Target, a DUF1830 domain-containing protein from an unclassified Synechococcus: MECVYHNDTDRMVIVKCVGQDQFYREKVVLPTELFWFEAPENARLEIWRMSLQGQMLQVRADVKEYATQDEPAEETLGAC

Starting binder, a 126-residue nanobody: QVQLVESGGGLVQAGDSLRLSCAASGRPVSDYDMGWFRQALGKEREFVAVIFKSSGSTYYTDSVKGRFTISRDNAKNTVYLQMNSLKPEDTAVYYCARFDFTPTRSGGSSISRIYWGQGTQVTVSS

Computed backbone of the complex, before any changes:
């Protein structure tokens, strides 16, 4: 499953993707940068920020929130 | 209806340069994030480069950084990929893509929908 995280904030984050069978990927993502990665569908994505105390977990999410979707499933015609 | 038409591919030798073009119909390319992807035979499609709509800033995959340059010409509604110092491992079908980065509920942004072009073959022989 192809995923992308885009840091649209003005602060550095550390993005970690953790899955079964010791699947692990991480990247320091500066403002405006991207992290393109493949992940198992059941993996979790963690967003960490730096503080005076070190790395602080901010969010844990289902990696599917960051999965790319190819073209639209339909619909229809839409429109015009 | 949106259409993306790539051109400029071909057979070249290692060390050569090539410029790919992506002509868009419909809305201006400056209204969207635009990018290039490639797919080598028997491999998954991979990201190559993106030019962001808001700032015009660019981002490249590590294997092409310093050799490839993405740009756009709003008057011609066209996006380019200048490929220098080509290597045999750059051999692939190159796809232009149009997309939007959409904020996620958990932070940052992701791509919700991608519109793909038809692809153009680039072959680099040694």
């Amino acid at each position: 499953m192809e995923c992308v995280y885009h840091n649209d904030t003005d602060r550095m984050v550390i993005v970690k993707c953790v899955g079964q069978d010791q699947f692990y990927r991480e990247k320091v993502v500066l403002p405006t940068e991207l992290f393109w990665f493949e992940a198992p569908e059941n993996a979790r994505l963690e967003i960490w920020r730096m503080s005076l105390q070190g790395q602080m977990l901010q969010v844990r999410a289902d990696v599917k929130e960051y999965a790319t979707q190819d073209e639209p499933a339909e619909e229809t015609l839409g429109a015009c | 209806q949106v259409q993306l038409v790539e051109s400029g591919g071909g057979l070249v030798q290692a060390g050569d340069s090539l410029r790919l073009s992506c002509a868009a119909s419909g809305r201006p390319v400056s209204d969207y994030d635009m990018g290039w992807f490639r797919q080598a035979l028997g491999k998954e499609r991979e990201f190559v480069a993106v030019i962001f709509k808001s700032s015009g800033s660019t981002y490249y995959t590590d294997s092409v950084k310093g050799r490839f340059t993405i740009s756009r010409d709003n008057a011609k509604n066209t996006v380019y990929l200048q490929m220098n110092s080509l290597k045999p491992e750059d051999t692939a079908v190159y796809y232009c893509a149009r997309f939007d980065f959409t904020p996620t509920r958990s932070g940052g942004s992701s791509i919700s929908r991608i519109y793909w072009g038809q692809g153009t073959q680039v072959t680099v022989s040694s």

The site comprised a strand surface bearing the target's Val4, His6, Leu34 and Trp36, a helical stretch at Glu65 and Tyr66, and the acidic loop that followed. The binder's framework Phe37 and Phe47 lay against Trp36, CDR2 met His6, Glu33 and Leu34, and CDR3 reached from the strands to the helix and loop.

All structures and outcomes here were computed, not measured. Each variant was compared with the reference, the best design up to that point. Substitutions are always in the binder, and numbering is sequential along each chain rather than by an antibody scheme.

## Variant 1: Gly108Asn and Ser110Gly

In CDR3, Gly108 had grazed the target's Tyr5, His6 and Asp8, while Ser110 had packed against Tyr66 and hydrogen-bonded to the backbone of Val4 and Tyr66. In this model, the pair appeared to leave the binder far worse at binding. No reliable pose emerged. Crowding at 108 or lost contacts at 110 could have been responsible.

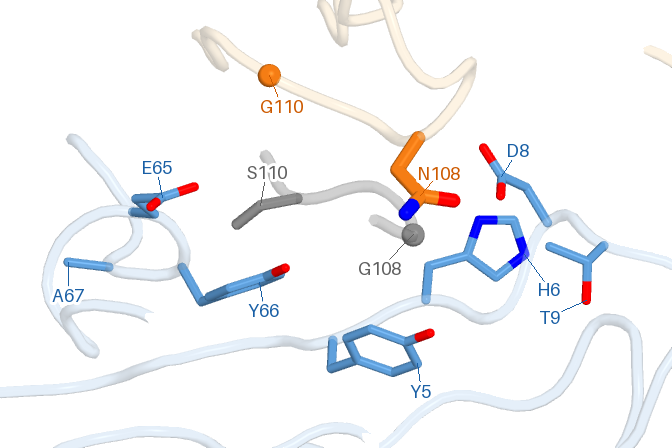
Gly108Asn and Ser110Gly overlaid on the reference pose near target His6, Asp8 and Tyr66, with old side chains gray, new ones orange and target residues blue. These views use one predicted model apiece and draw its polar contacts as dashes; the text goes by what most predictions agree on, which may be fewer bonds.

## Variant 2: Ser106Glu and Tyr115Glu

Also in CDR3, Ser106 had hydrogen-bonded to the target's Glu65, and Tyr115 had brushed Pro72. Carrying both substitutions, the binder was predicted to be severely impaired, and it could not be placed with confidence. Each added a negative charge near an acidic part of the target, so repulsion from either was plausible.

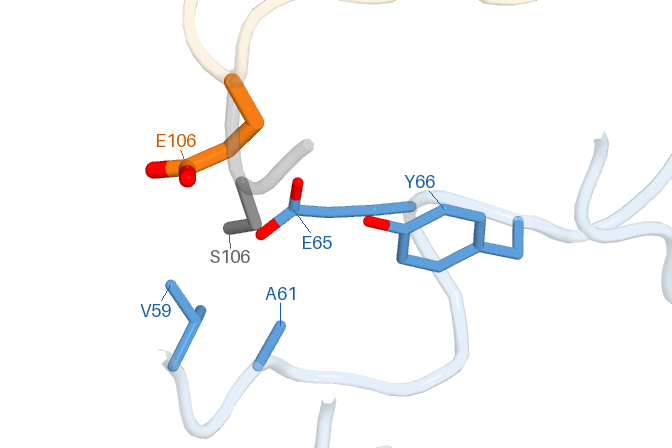
Ser106Glu overlaid on the reference pose near target Glu65 and Tyr66.

## Variant 3: Phe52Tyr and Arg105Tyr

Phe52 in CDR2 had rested on the target's His6, and Arg105 in CDR3 had lightly touched Glu65. Given this pair, the model expected greatly diminished binding. The pose was uncertain. Removing a positive charge near Glu65 may have hurt, but this variant could not separate the two changes.

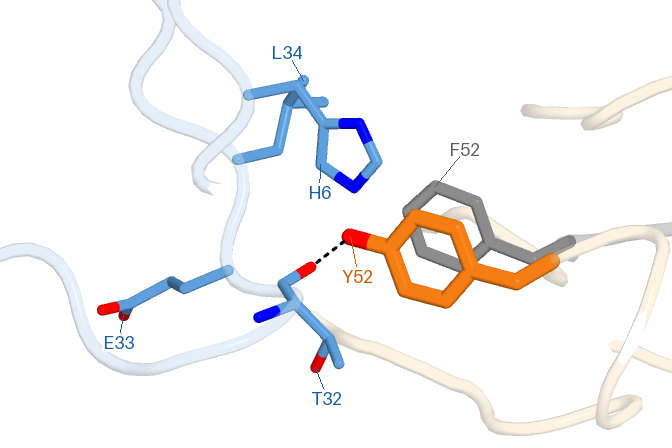
Phe52Tyr with target His6, Thr32, Glu33 and Leu34.

## Variant 4: Arg113His

Arg113 in CDR3 had made only glancing contact with the target's Gln69. The substitution appeared to leave predicted binding about the same, and the reference was retained. Histidine skimmed Gln69 and Glu71, and the binder's Ile111 gained packing against Thr68. Neither side chain seemed to contribute much at 113.

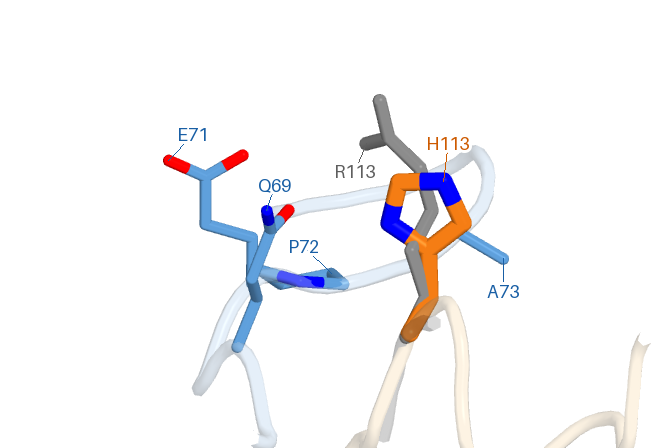
Arg113His with target Gln69, Glu71 and Pro72.

## Variant 5: Phe52Tyr and Phe99Leu

Phe52 had packed against the target's His6, whereas Phe99 in CDR3 had made no consistent target contact. With these substitutions, the binder was predicted to be impaired relative to the reference. There was no dependable pose to explain why. Phe99 might have supported the shape of CDR3 from within the binder.

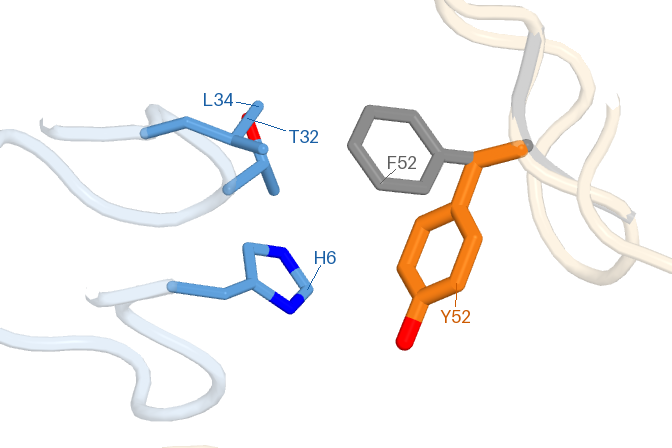
Phe52Tyr overlaid on the reference pose near target His6, Thr32 and Leu34.

## Variant 6: Phe101Leu

Phe101 in CDR3 had covered the target's His6 and Leu34. Given leucine, the model expected essentially unaltered binding, so the reference stood. Leucine kept the His6 contact but lost Leu34, suggesting that a smaller hydrophobic side chain sufficed here.

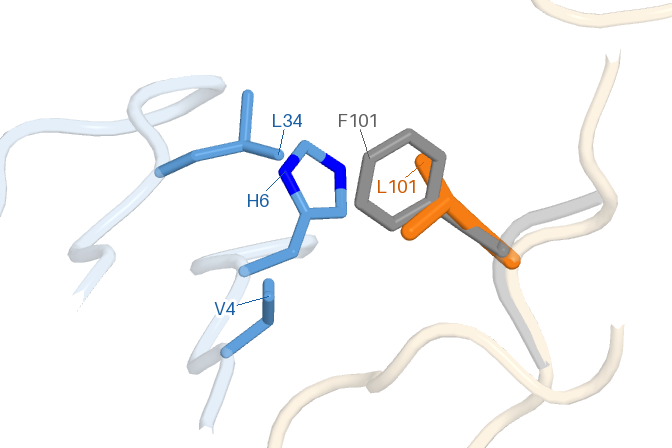
Phe101Leu with target Val4, His6 and Leu34.

## Variant 7: Gly107Trp and Ser109Val

The backbone of Gly107 in CDR3 had hydrogen-bonded to the target's Tyr66. Ser109 had packed on His6, paired with its backbone and hydrogen-bonded to Asp8. In this model, the substitutions appeared to make binding much worse. No convincing pose remained. Tryptophan may have been too bulky for this closely fitted stretch, and valine lacked a hydroxyl to offer Asp8.

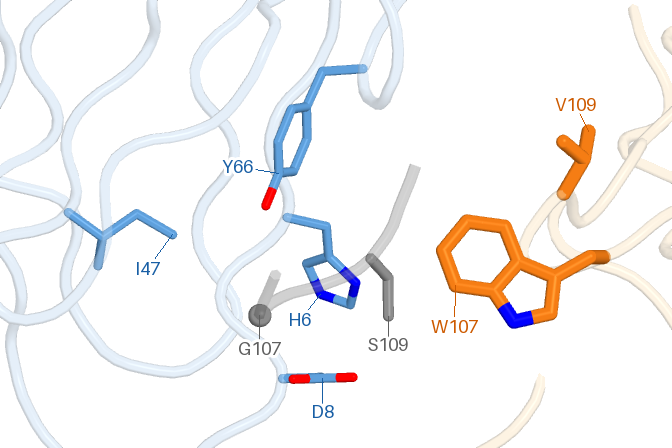
Gly107Trp and Ser109Val overlaid on the reference pose near target His6, Asp8 and Tyr66.

## Variant 8: Phe52Tyr

Here Phe52, which had lain against the target's His6, was changed alone. Carrying tyrosine, the binder showed improved predicted binding and became the reference. The ring stayed on His6 and gained a hydrogen bond to the backbone of Thr32, a likely benefit of the added hydroxyl. Elsewhere, the binder's Arg98 formed a salt bridge with Glu71, and Arg113 paired backbones with Gln69.

The losses in variants 3 and 5 therefore pointed to Arg105Tyr and Phe99Leu, alone or in combination with Tyr52.

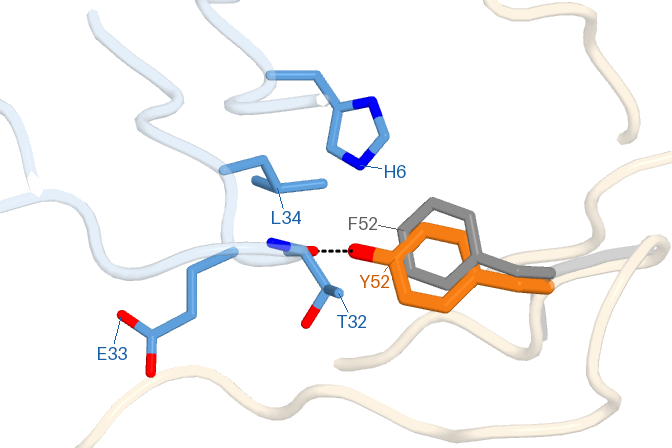
Phe52Tyr with target His6, Thr32, Glu33 and Leu34.

## Variant 9: Arg98Lys and Gly108Trp

In CDR3, Arg98 had formed a salt bridge with the target's Glu71, and Gly108 had sat lightly against Tyr5, His6 and Asp8. Given both substitutions, the model expected sharply diminished binding. It found no trustworthy pose. Lysine preserved the charge, making the bulk of tryptophan the likelier cause. That fitted variant 1, although Gly108 was never changed alone.

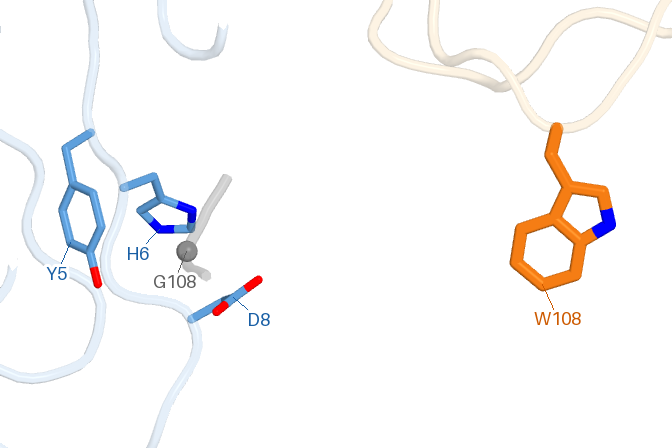
Gly108Trp overlaid on the reference pose near target Tyr5, His6 and Asp8.

## Variant 10: Tyr52Leu

Tyr52 had packed on the target's His6 and hydrogen-bonded to the Thr32 backbone. In this model, leucine appeared to leave the binder worse at binding. It scarcely reached His6 and lost the hydrogen bond, while the binder's Phe47 lost contact with Leu34. The binder's Tyr59 picked up a bond to the Thr32 backbone and Phe101 packed on Val4, but these apparently did not make up for the ring and its hydroxyl.

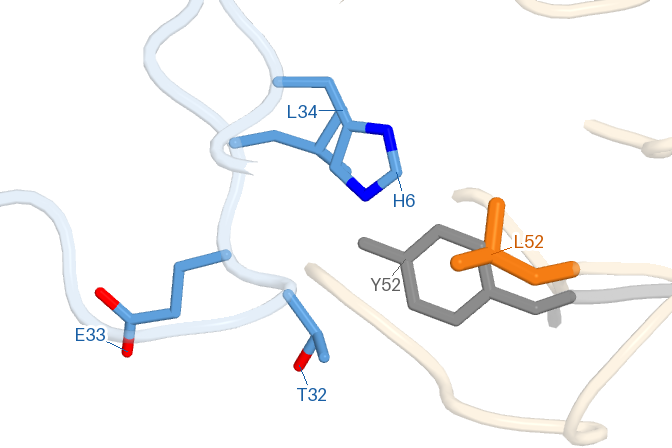
Tyr52Leu with target His6, Thr32, Glu33 and Leu34.

## Variant 11: Ile114His

Ile114 in CDR3 had packed against the target's Thr68 and made backbone hydrogen bonds with Gln69 and Glu71. With histidine, the binder was predicted to be heavily impaired, and its placement became uncertain. Isoleucine is hydrophobic and favors an extended backbone, so a polar ring may have upset both the packing and the pairing.

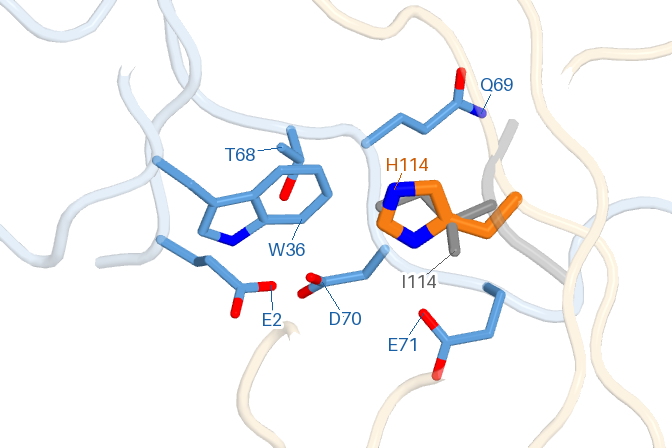
Ile114His with target Trp36, Thr68, Gln69, Asp70 and Glu71.

## Variant 12: Arg113His and Tyr115Arg

Arg113 had paired backbones with the target's Gln69, and Tyr115 had just brushed Glu71. Given these CDR3 substitutions, the model expected improved binding, and both entered the reference. His113 preserved the pairing, and Arg115 formed a salt bridge with Glu71. The binder's Arg105 also gained a salt bridge with Glu65, and Tyr52 packed on Thr32.

Because Arg113His alone had been neutral on an earlier reference, the positive charge at 115 was the likelier source of the gain.

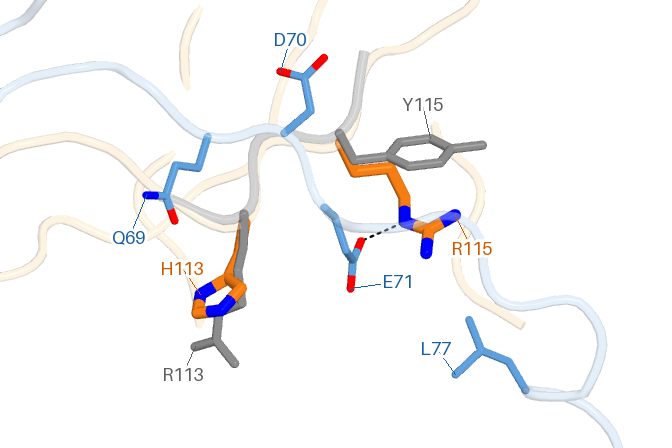
Arg113His and Tyr115Arg with target Gln69, Asp70 and Glu71.

## Variant 13: Asp100Gln and Ser112Thr

In CDR3, Asp100 had lacked a steady target contact, and Ser112 had grazed the target's Gln69. In this model, the pair appeared to leave the binder better at binding, and both were carried forward. Thr112 packed on Gln69, while Gln100 still had no lasting partner. The binder's framework Arg45 gained a salt bridge with Glu2, and Tyr52 lost its packing on Thr32. Either threonine's extra methyl group or the removal of a negative charge near an acidic target could have helped.

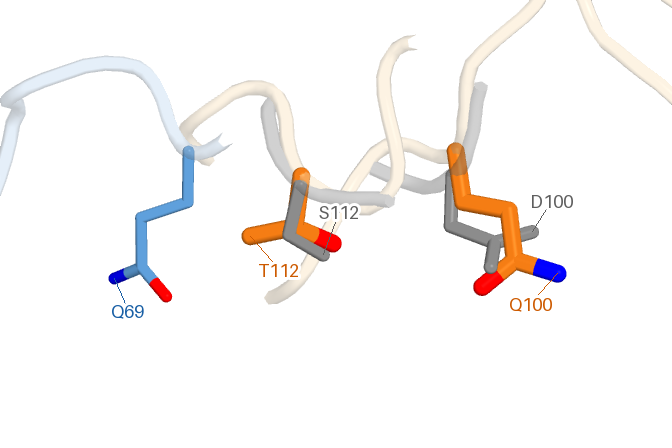
Asp100Gln and Ser112Thr with target Gln69.

## Variant 14: Ser110Tyr

Ser110 in CDR3 had by now hydrogen-bonded to the backbone of the target's Tyr66 and Ala67, besides packing on Tyr66. Carrying tyrosine, the binder was improved in predicted binding and became the reference. The hydrogen bonds disappeared, but the ring spread across Tyr66, Ala67 and Gln69. Broader packing apparently outweighed serine's polar contacts, whereas the glycine in variant 1 had had no side chain to offer.

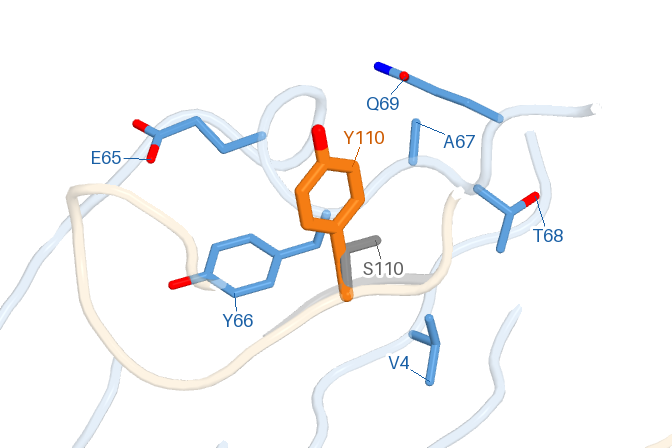
Ser110Tyr with target Tyr66, Ala67, Thr68 and Gln69.

## Variant 15: Ser106Ile and Ile111Leu

In CDR3, Ser106 had hydrogen-bonded to the target's Glu65. Ile111 had packed on Val4 and Trp36 and paired backbones with Gln69. Given the two substitutions, the model expected far weaker binding. No credible pose was found. As in variant 2, position 106 had lost a hydroxyl suited to Glu65, but leucine's different branching could also have spoiled the fit at 111.

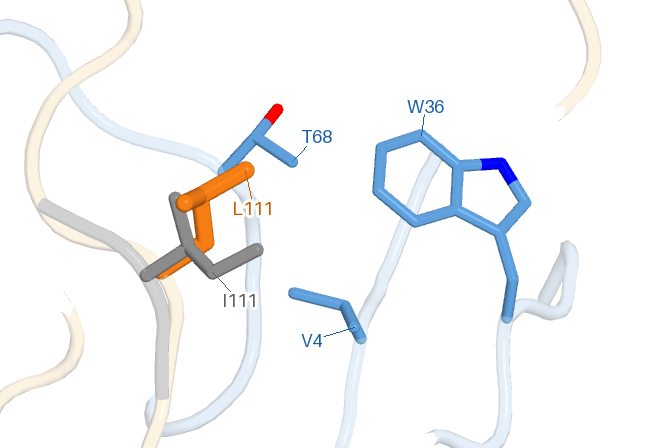
Ile111Leu with target Val4, Trp36 and Thr68.

## Variant 16: Tyr52Phe

Tyr52 had continued to pack on the target's His6 and hydrogen-bond to the Thr32 backbone. In this model, restoring phenylalanine appeared to leave the binder far worse at binding. The ring still met His6, but the hydrogen bond was gone, supporting a role for the hydroxyl. The contacts did not explain why this loss was larger than the gain in variant 8.

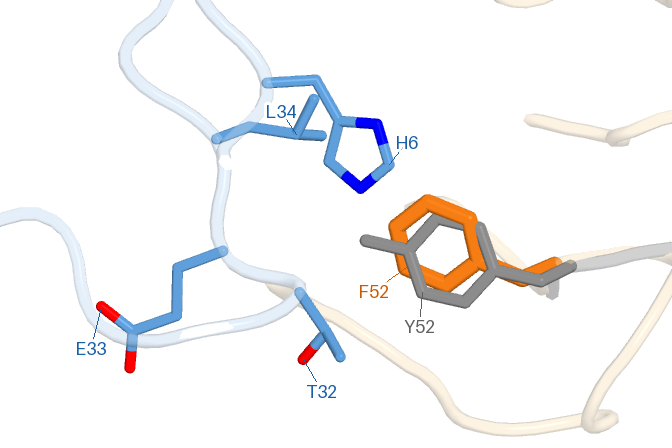
Tyr52Phe with target His6, Thr32, Glu33 and Leu34.

## The resulting design

The best design was variant 14, which carried Phe52Tyr, Asp100Gln, Ser110Tyr, Ser112Thr, Arg113His and Tyr115Arg. It was predicted to bind far better than the starting nanobody, with a confidently modelled interface.

Final sequence: QVQLVESGGGLVQAGDSLRLSCAASGRPVSDYDMGWFRQALGKEREFVAVIYKSSGSTYYTDSVKGRFTISRDNAKNTVYLQMNSLKPEDTAVYYCARFQFTPTRSGGSYITHIRWGQGTQVTVSS

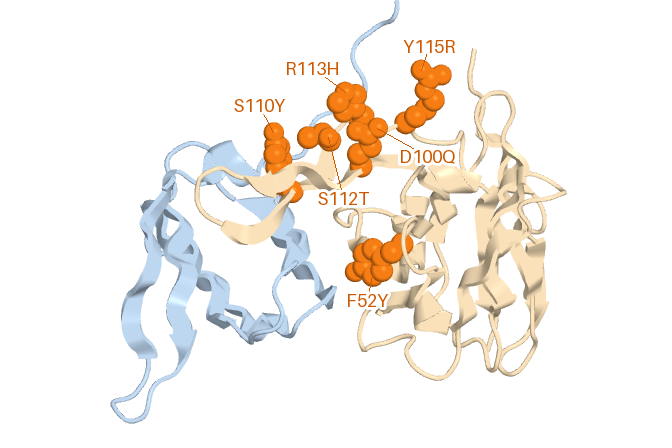
The final complex, with the target pale blue, the binder pale orange and side chains that differ from the start as orange spheres.

## What the predictions favored

On the target's strands, the predictions favored tyrosine at binder position 52, with its ring on His6 and its hydroxyl at the Thr32 backbone. Phenylalanine or leucine served at 101. The binder's Phe37, Phe47, Tyr59 and Trp116 also packed on this surface but were never varied, and Ile111 covered Val4 and Trp36.

Along the target's Tyr66 to Glu71, they favored tyrosine at binder position 110 and isoleucine at 114, with backbone pairing through 111, 113 and 114. Threonine at 112 and glutamine at 100 helped as a pair, and 113 accepted arginine or histidine. Positive charge suited the acidic surroundings: the binder's Arg115 ended up bridging to Glu71 and Glu74, Arg98 to Glu71, and Arg45 to Glu2.

The clearest things to avoid were losing the tyrosine at 52 and placing histidine at 114. On the weaker evidence of paired substitutions, the predictions also favored keeping the binder's Phe99, Arg105 and Ile111, adding no acidic side chains at 106 or 115, and leaving the small Ser106, Gly107, Gly108 and Ser109 intact where they met the target's His6, Asp8, Glu65 and Tyr66.